Biochemist: What surface does this minibinder cover on its target, a DUF3077 domain-containing protein from Stenotrophomonas?

Target sequence: MTTRKNPPLHAVGTVTDDENPTSDLSTFQGCLTRIRDGEGSDGMLWPEENLSDGRRQSLARIDRAATGILTAVEMLHAANRCKTMATPRRHLDEGVVEGLFFACRELAELVCREVRPA

Starting binder sequence: SFHQLLLNMANIVDMLPPDELMEKLFELAQELIDLEEDPDSDPEDIMEAIEKLIDQAEYMADEVKDSDDPAHKGFWGVLKLAVFLLEQELEDLQ

Predicted structure:
Amino acid sequence: MTTRKNPPLHAVGTVTDDENPTSDLSTFQGCLTRIRDGEGSDGMLWPEENLSDGRRQSLARIDRAATGILTAVEMLHAANRCKTMATPRRHLDEGVVEGLFFACRELAELVCREVRPA
Amino acid sequence: SFHQLLLNMANIVDMLPPDELMEKLFELAQELIDLEEDPDSDPEDIMEAIEKLIDQAEYMADEVKDSDDPAHKGFWGVLKLAVFLLEQELEDLQ
């Protein structure tokens, strides 16, 4: 519902099916491009009606940032649990762990900015 | 899957500056994915693609490693995490 007319008919009438490989969901860059175009982290158009294009894009960025925080937290959790392992080369470097905390903080700050009314 | 993890990590770094070198990183990641999805691929070609991706990620991490910018610290961390995981995959192929 972003800028498309009727989504099923627009999909029929589009020239995007085979002409834009970066939109191909079977490729890494195609998935990322779809998310950047204002889709949620699941690749689906944001369903709420009566949203401005700017607000829809803000919600998509919030969803992407929340998904990124979740991923980083899962990695931090795994790293913390692996600290009991006997082979230090399999441990995640402490500097990398600190970097993941910074990534989480930056993404959370983005969410805080994007949820505020304009 | 490993492909989904790469997508998730790329999503994180894409939301953090800087982004000029991300095009090259995405190209190398796509080359690796294409080789891994082709059942006729030579394992040595897969290992080379992993090594190229590691080299690019290390280069990008070095560009920001001395920055005090919190966004750069996050960028560095996620890139080094990607290197860590790619090195494990490279070891598994040997």

Structural biologist: A mostly helical one, where the target's hydrophobic Phe28, Leu32, Met75, Val96, Phe102 and Leu107 accompany its charged Arg36, Arg64, Arg90 and Glu106. The binder meets it with helices 1, 2 and 4. All structures and outcomes here are computed, not measured, and may be mistaken.

Biochemist: In the binder's helix 1, Asn11 hydrogen-bonds to target Arg64, including its backbone. What does Asn11 to Trp do?

Structural biologist: It scores level with the start and is not kept. Trp lies against target Ile35, Ser41, Arg64 and Thr67, so added packing may offset the lost hydrogen bonds.

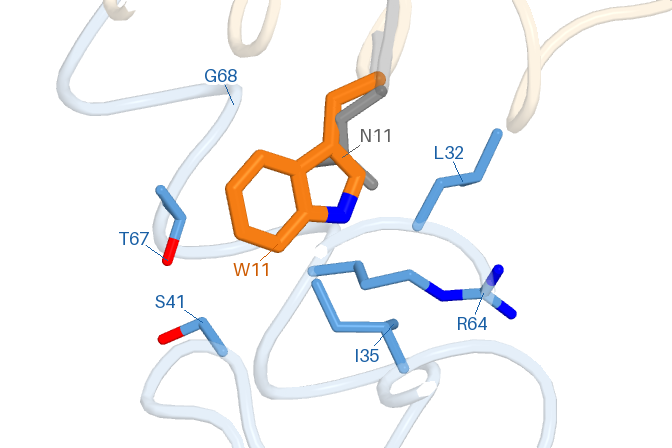
Asn11 to Trp, with the old side chain gray, the new one orange and target residues, including Ile35, Ser41, Arg64 and Thr67, blue. Here and below, any dashes link polar atoms that lie close in one sampled model; the text follows the consensus of the predictions, so the two can differ.

Biochemist: What about Glu23 to Phe and Gln30 to Glu in helix 2, with Gly74 to Gln in helix 4?

Structural biologist: Glu23 grazes target Gln29, and Gly74 grazes target Gly99, Phe102 and Ala103. Gln30 contacts target Thr27 and hydrogen-bonds to the neighbouring Phe28 backbone. The variant scores far below the start, cannot be placed reliably and is dropped. Glu may remove a hydrogen-bond donor, or Gln74 may crowd the target helix, but no substitution can be blamed individually.

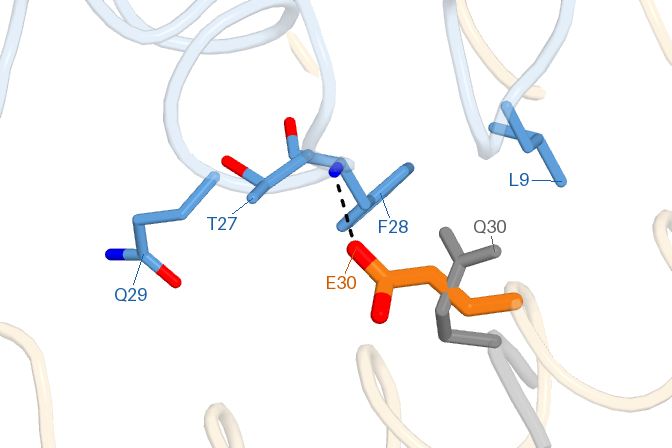
Gln30 to Glu beside target Thr27, Phe28 and Gln29.

Biochemist: Leu5 in helix 1 rests against target Met75. How does Leu5 to Ile fare?

Structural biologist: Predicted binding is essentially unchanged, so Leu stays. Ile only brushes Met75, and binder Phe84 loses target His91, suggesting that neither contact is decisive.

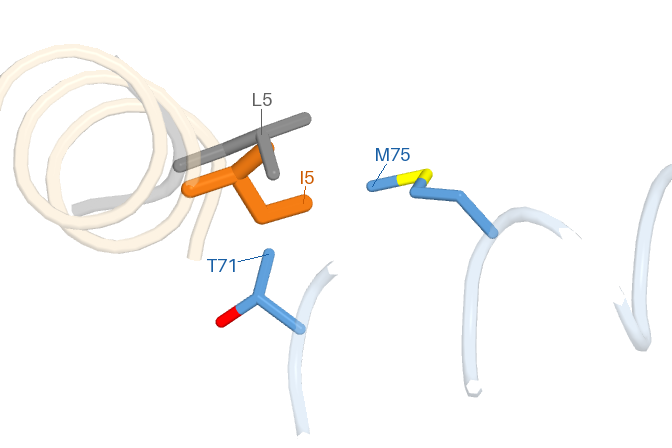
Leu5 to Ile near target Thr71 and Met75.

Biochemist: And Lys80 to Asp, where the lysine in helix 4 lies against target Val96?

Structural biologist: That is predicted to weaken binding greatly and is discarded. No dependable bound arrangement emerges. Lysine's long hydrocarbon stem probably covers the valine, whereas short Asp would bring a charge close to that nonpolar surface.

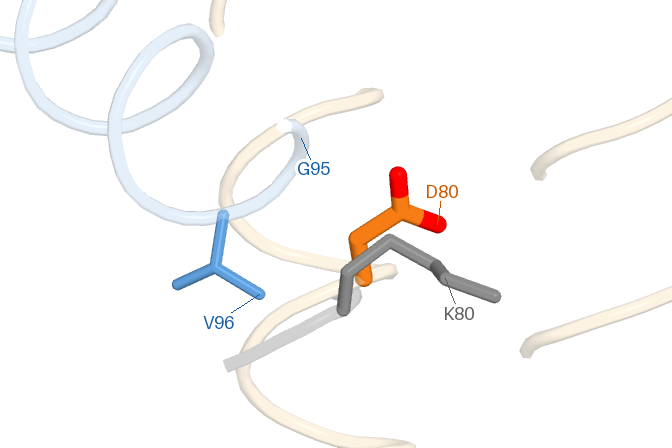
Lys80 to Asp with target Gly95 and Val96.

Biochemist: Lys73, in the same helix, contacts target Phe102. What happens with Lys73 to Met?

Structural biologist: It ties with the start, which remains the running best. Met also meets the ring, so the contact seems to depend on a flexible nonpolar stretch more than on charge.

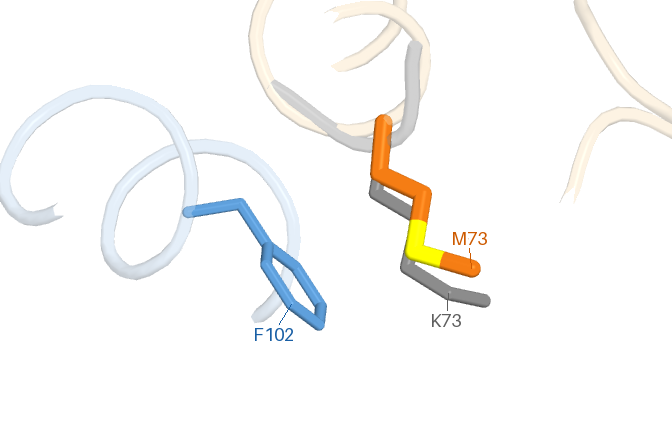
Lys73 to Met beside target Phe102.

Biochemist: Next come Gln4 to Arg, Glu37 to Asp and Leu81 to Ala together. Where do they sit?

Structural biologist: Gln4 in helix 1 and Glu37 in helix 2 lack persistent target contacts, while Leu81 in helix 4 presses against target Met75, Leu92 and Leu100. The combination is predicted to improve binding and becomes the running best. Ala81 only skims those residues and target Val96. Binder Met9 takes over from Leu5 against target Met75, and binder Asn11 gains packing with target Arg64. A smaller side chain may let the helices settle better, though the other substitutions could contribute.

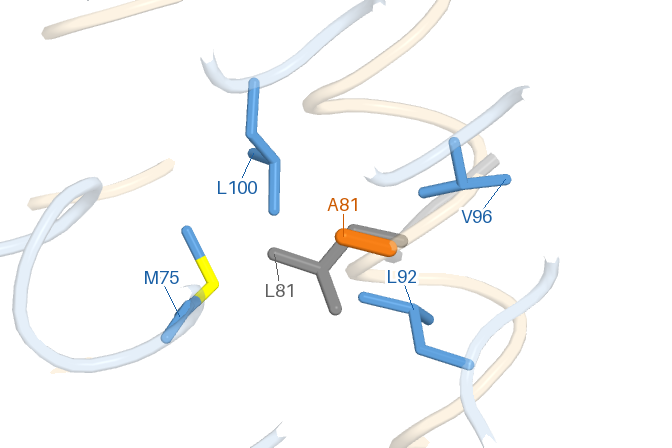
Leu81 to Ala among target Met75, Leu92, Val96 and Leu100.

Biochemist: Phe75 in the binder's helix 4 makes no lasting target contact. What about Phe75 to Val?

Structural biologist: This variant is a better predicted binder and is carried forward. Val makes no lasting contact either, and binder Asn11 loses its new packing with target Arg64. The contacts don't explain the gain, which might arise within the binder's fold.

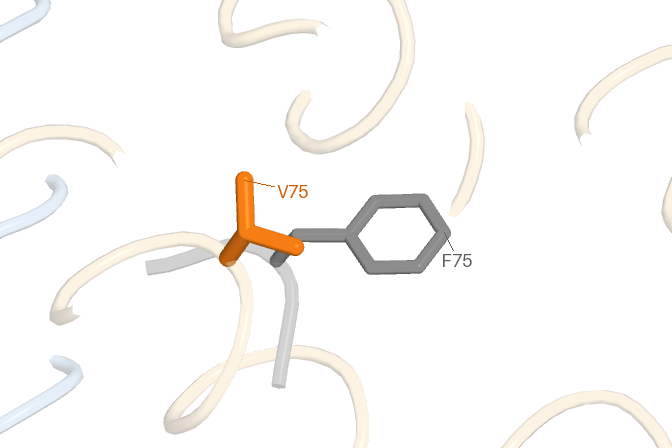
Phe75 to Val, with no target residue close enough to draw.

Biochemist: And Pro17 to Gln, at a binder loop position with no regular target partner?

Structural biologist: It scores above the running best and is kept. Gln gains no steady contact, so the cause is unclear. Removing proline's backbone constraint may ease the turn after helix 1.

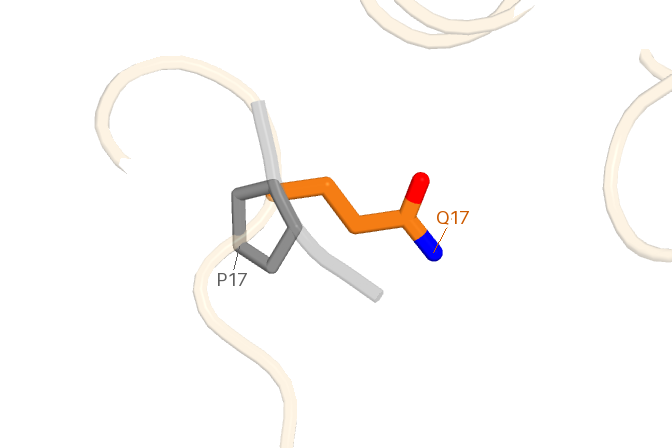
Pro17 to Gln, with no target residue in drawing range.

Biochemist: Leu6 in helix 1 also lacks a consistent target contact. What does Leu6 to Phe give?

Structural biologist: Much the same predicted binding, so Leu remains. Phe reaches target Phe28, but binder Leu16 loses target Glu106, and the changes may cancel.

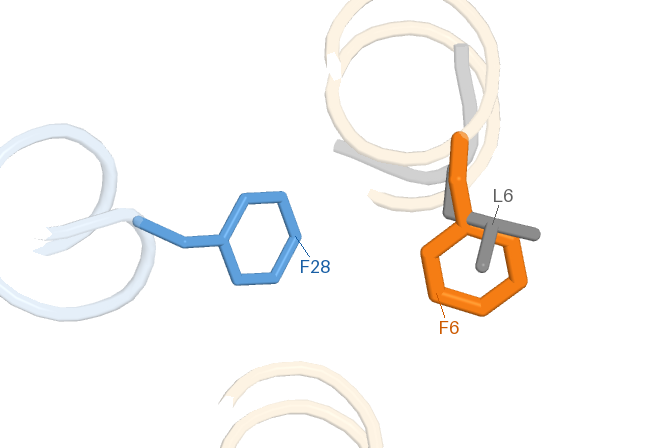
Leu6 to Phe beside target Phe28.

Biochemist: Arg4 in helix 1 now brushes target Ser41. How about Arg4 to Lys?

Structural biologist: It scores alongside the running best, and Arg stays. The binder shifts on the target and Lys finds no steady partner, suggesting that the light contact contributes little.

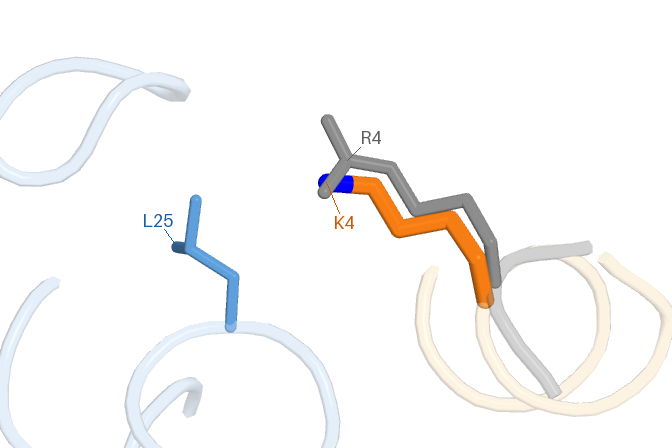
Arg4 to Lys near target Leu25, with the old binder laid onto the new pose.

Biochemist: Phe26 in helix 2 sits against target Leu32. What follows from Phe26 to Gln?

Structural biologist: The prediction hardly moves, and Phe is retained. Gln contacts target Phe28 and Leu32, while binder Ala10 regains contact with that Phe28. An aromatic ring appears optional here.

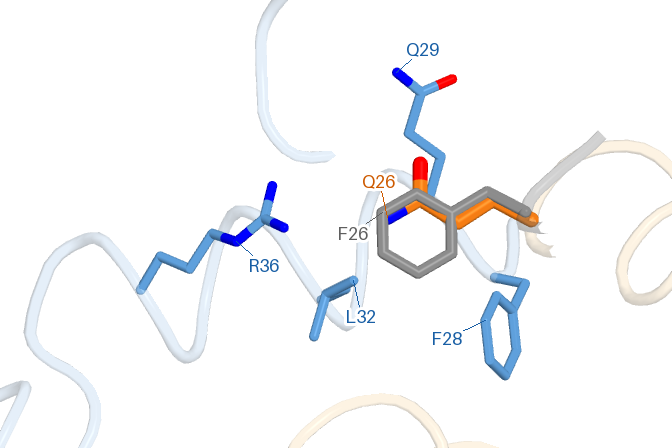
Phe26 to Gln with target Phe28, Gln29, Leu32 and Arg36.

Biochemist: Ala71 in helix 4 touches target Glu106. What about Ala71 to Arg?

Structural biologist: It is neither a better nor a poorer predicted binder, so Ala stays. Arg lies against Glu106 without forming a salt bridge, which may be why the opposite charge adds nothing evident.

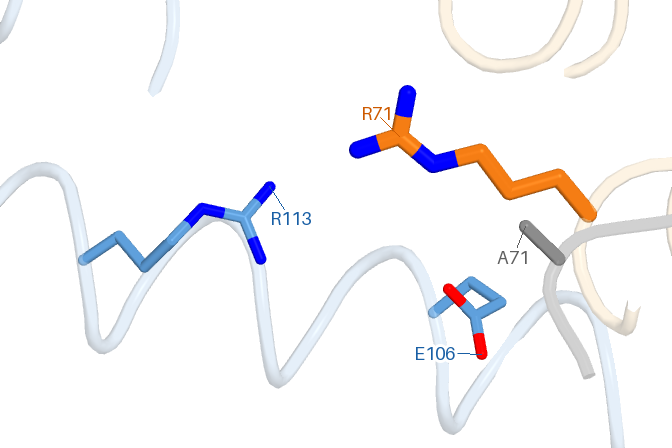
Ala71 to Arg near target Glu106 and Arg113.

Biochemist: And Asp38 to Glu, at a binder loop position without a stable target contact?

Structural biologist: That scores about the same and is not adopted. Glu keeps the charge and still has no partner. Binder Leu16 loses target Glu106, apparently at little cost.

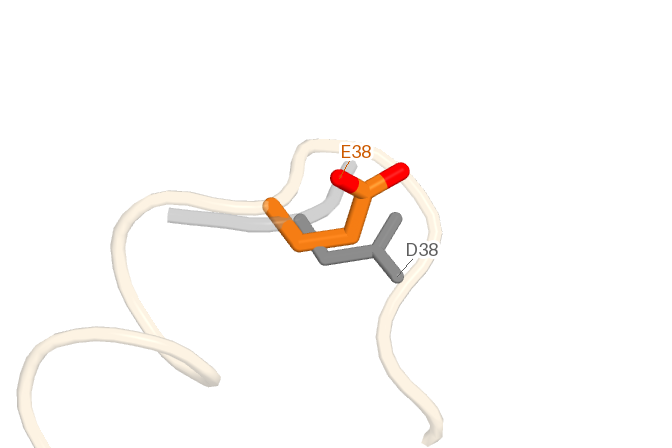
Asp38 to Glu, with the old binder laid onto the new pose and no target residue near enough to draw.

Biochemist: Met22 in helix 2 just reaches target Arg36. What does Met22 to Gln do?

Structural biologist: Predicted binding holds steady, and Met stays. Gln has no persistent target contact, so the original touch probably matters little.

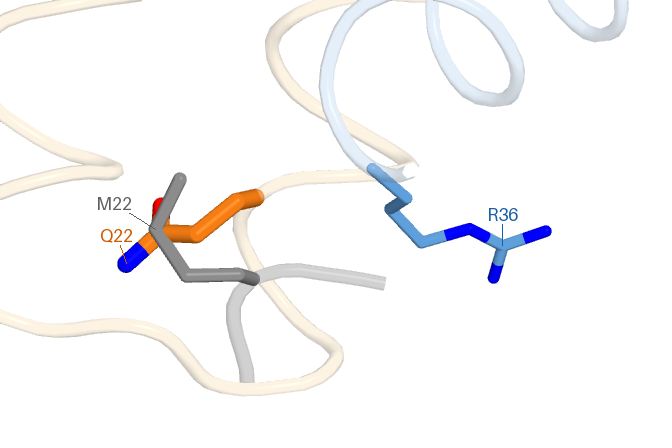
Met22 to Gln near target Arg36.

Biochemist: Gln88 in helix 4 skims target Arg89 and Arg90. How does Gln88 to Asp compare?

Structural biologist: It roughly matches the running best without replacing it. Asp forms a salt bridge with target Arg90, but the cost of taking water away from both charges may offset their attraction.

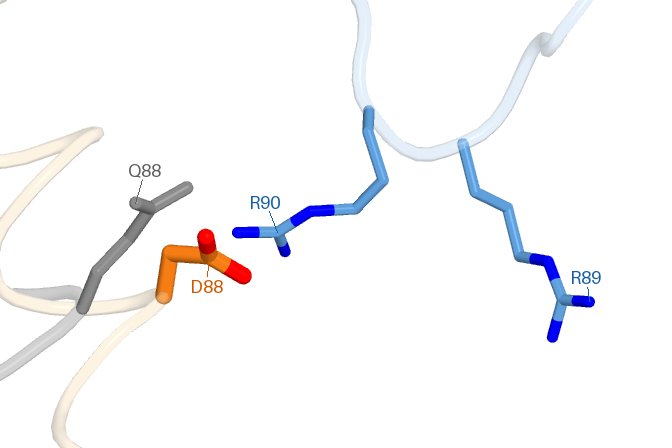
Gln88 to Asp beside target Arg89 and Arg90.

Biochemist: Binder Asn11 still hydrogen-bonds to target Arg64. What about Asn11 to Glu?

Structural biologist: It leaves predicted binding about where it is, so Asn remains. A salt bridge to Arg64 replaces the hydrogen bonds. Asn, Trp and Glu seem to offer comparable ways of engaging this site.

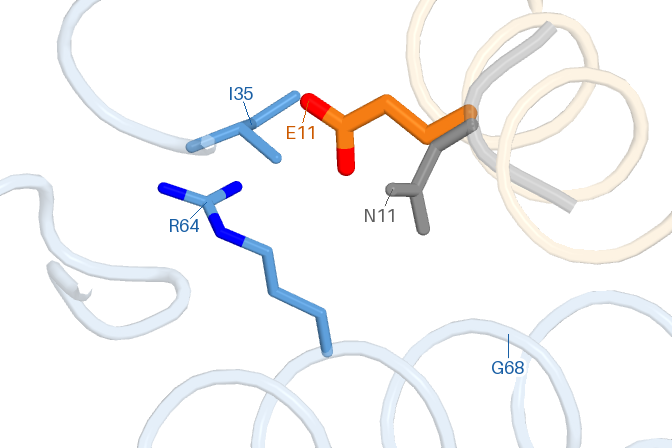
Asn11 to Glu with target Ile35, Arg64 and Gly68.

Biochemist: Which design is best overall?

Structural biologist: The one combining Gln4 to Arg, Pro17 to Gln, Glu37 to Asp, Phe75 to Val and Leu81 to Ala. It scores far above the start, with a confidently predicted interface.

Final binder sequence: SFHRLLLNMANIVDMLQPDELMEKLFELAQELIDLEDDPDSDPEDIMEAIEKLIDQAEYMADEVKDSDDPAHKGVWGVLKAAVFLLEQELEDLQ

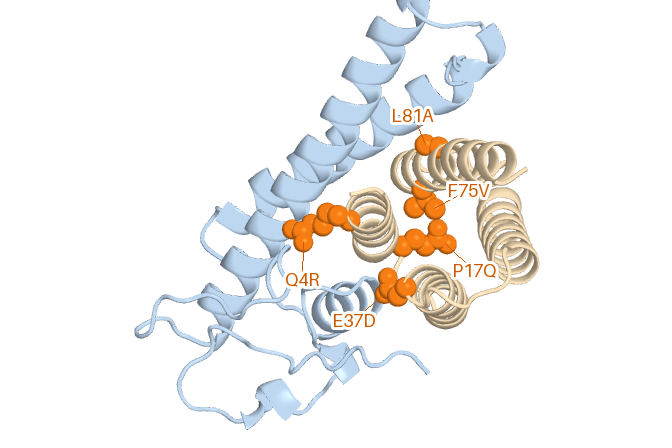
The final complex, with the target pale blue, the binder pale orange and side chains that differ from the start as orange spheres.

Biochemist: So what does this target want from a binder?

Structural biologist: The predictions favor a helix 1 that mixes hydrophobic and polar side chains. Its Met9 covers target Met75, and its Ile12, Met15 and Leu16 gather around target Leu107. Its Asn8 hydrogen-bonds to target Thr71, and its acidic Asp14 pairs with target Arg36 and Arg64. Helix 2 covers target Phe28 and Leu32.

Helix 4 supplies nonpolar surface, with Pro70 and Lys73 against target Phe102, Trp76 and Lys80 against target Val96, and Phe84 against target Arg90, His91 and Leu92. Its Glu91 pairs with target Arg89. Most of these positions are never varied, so their preferences are inferred from contacts alone.

The predictions also favor binder Val75 and Gln17, despite their lack of steady target contacts, and a small Ala81, at least alongside Arg4 and Asp37. Binder positions 11, 26 and 73 tolerate different chemistry, while new salt bridges at 11 or 88 bring no predicted gain. They argue against Asp in place of the long Lys80, and against combining Phe23, Glu30 and Gln74 in the binder.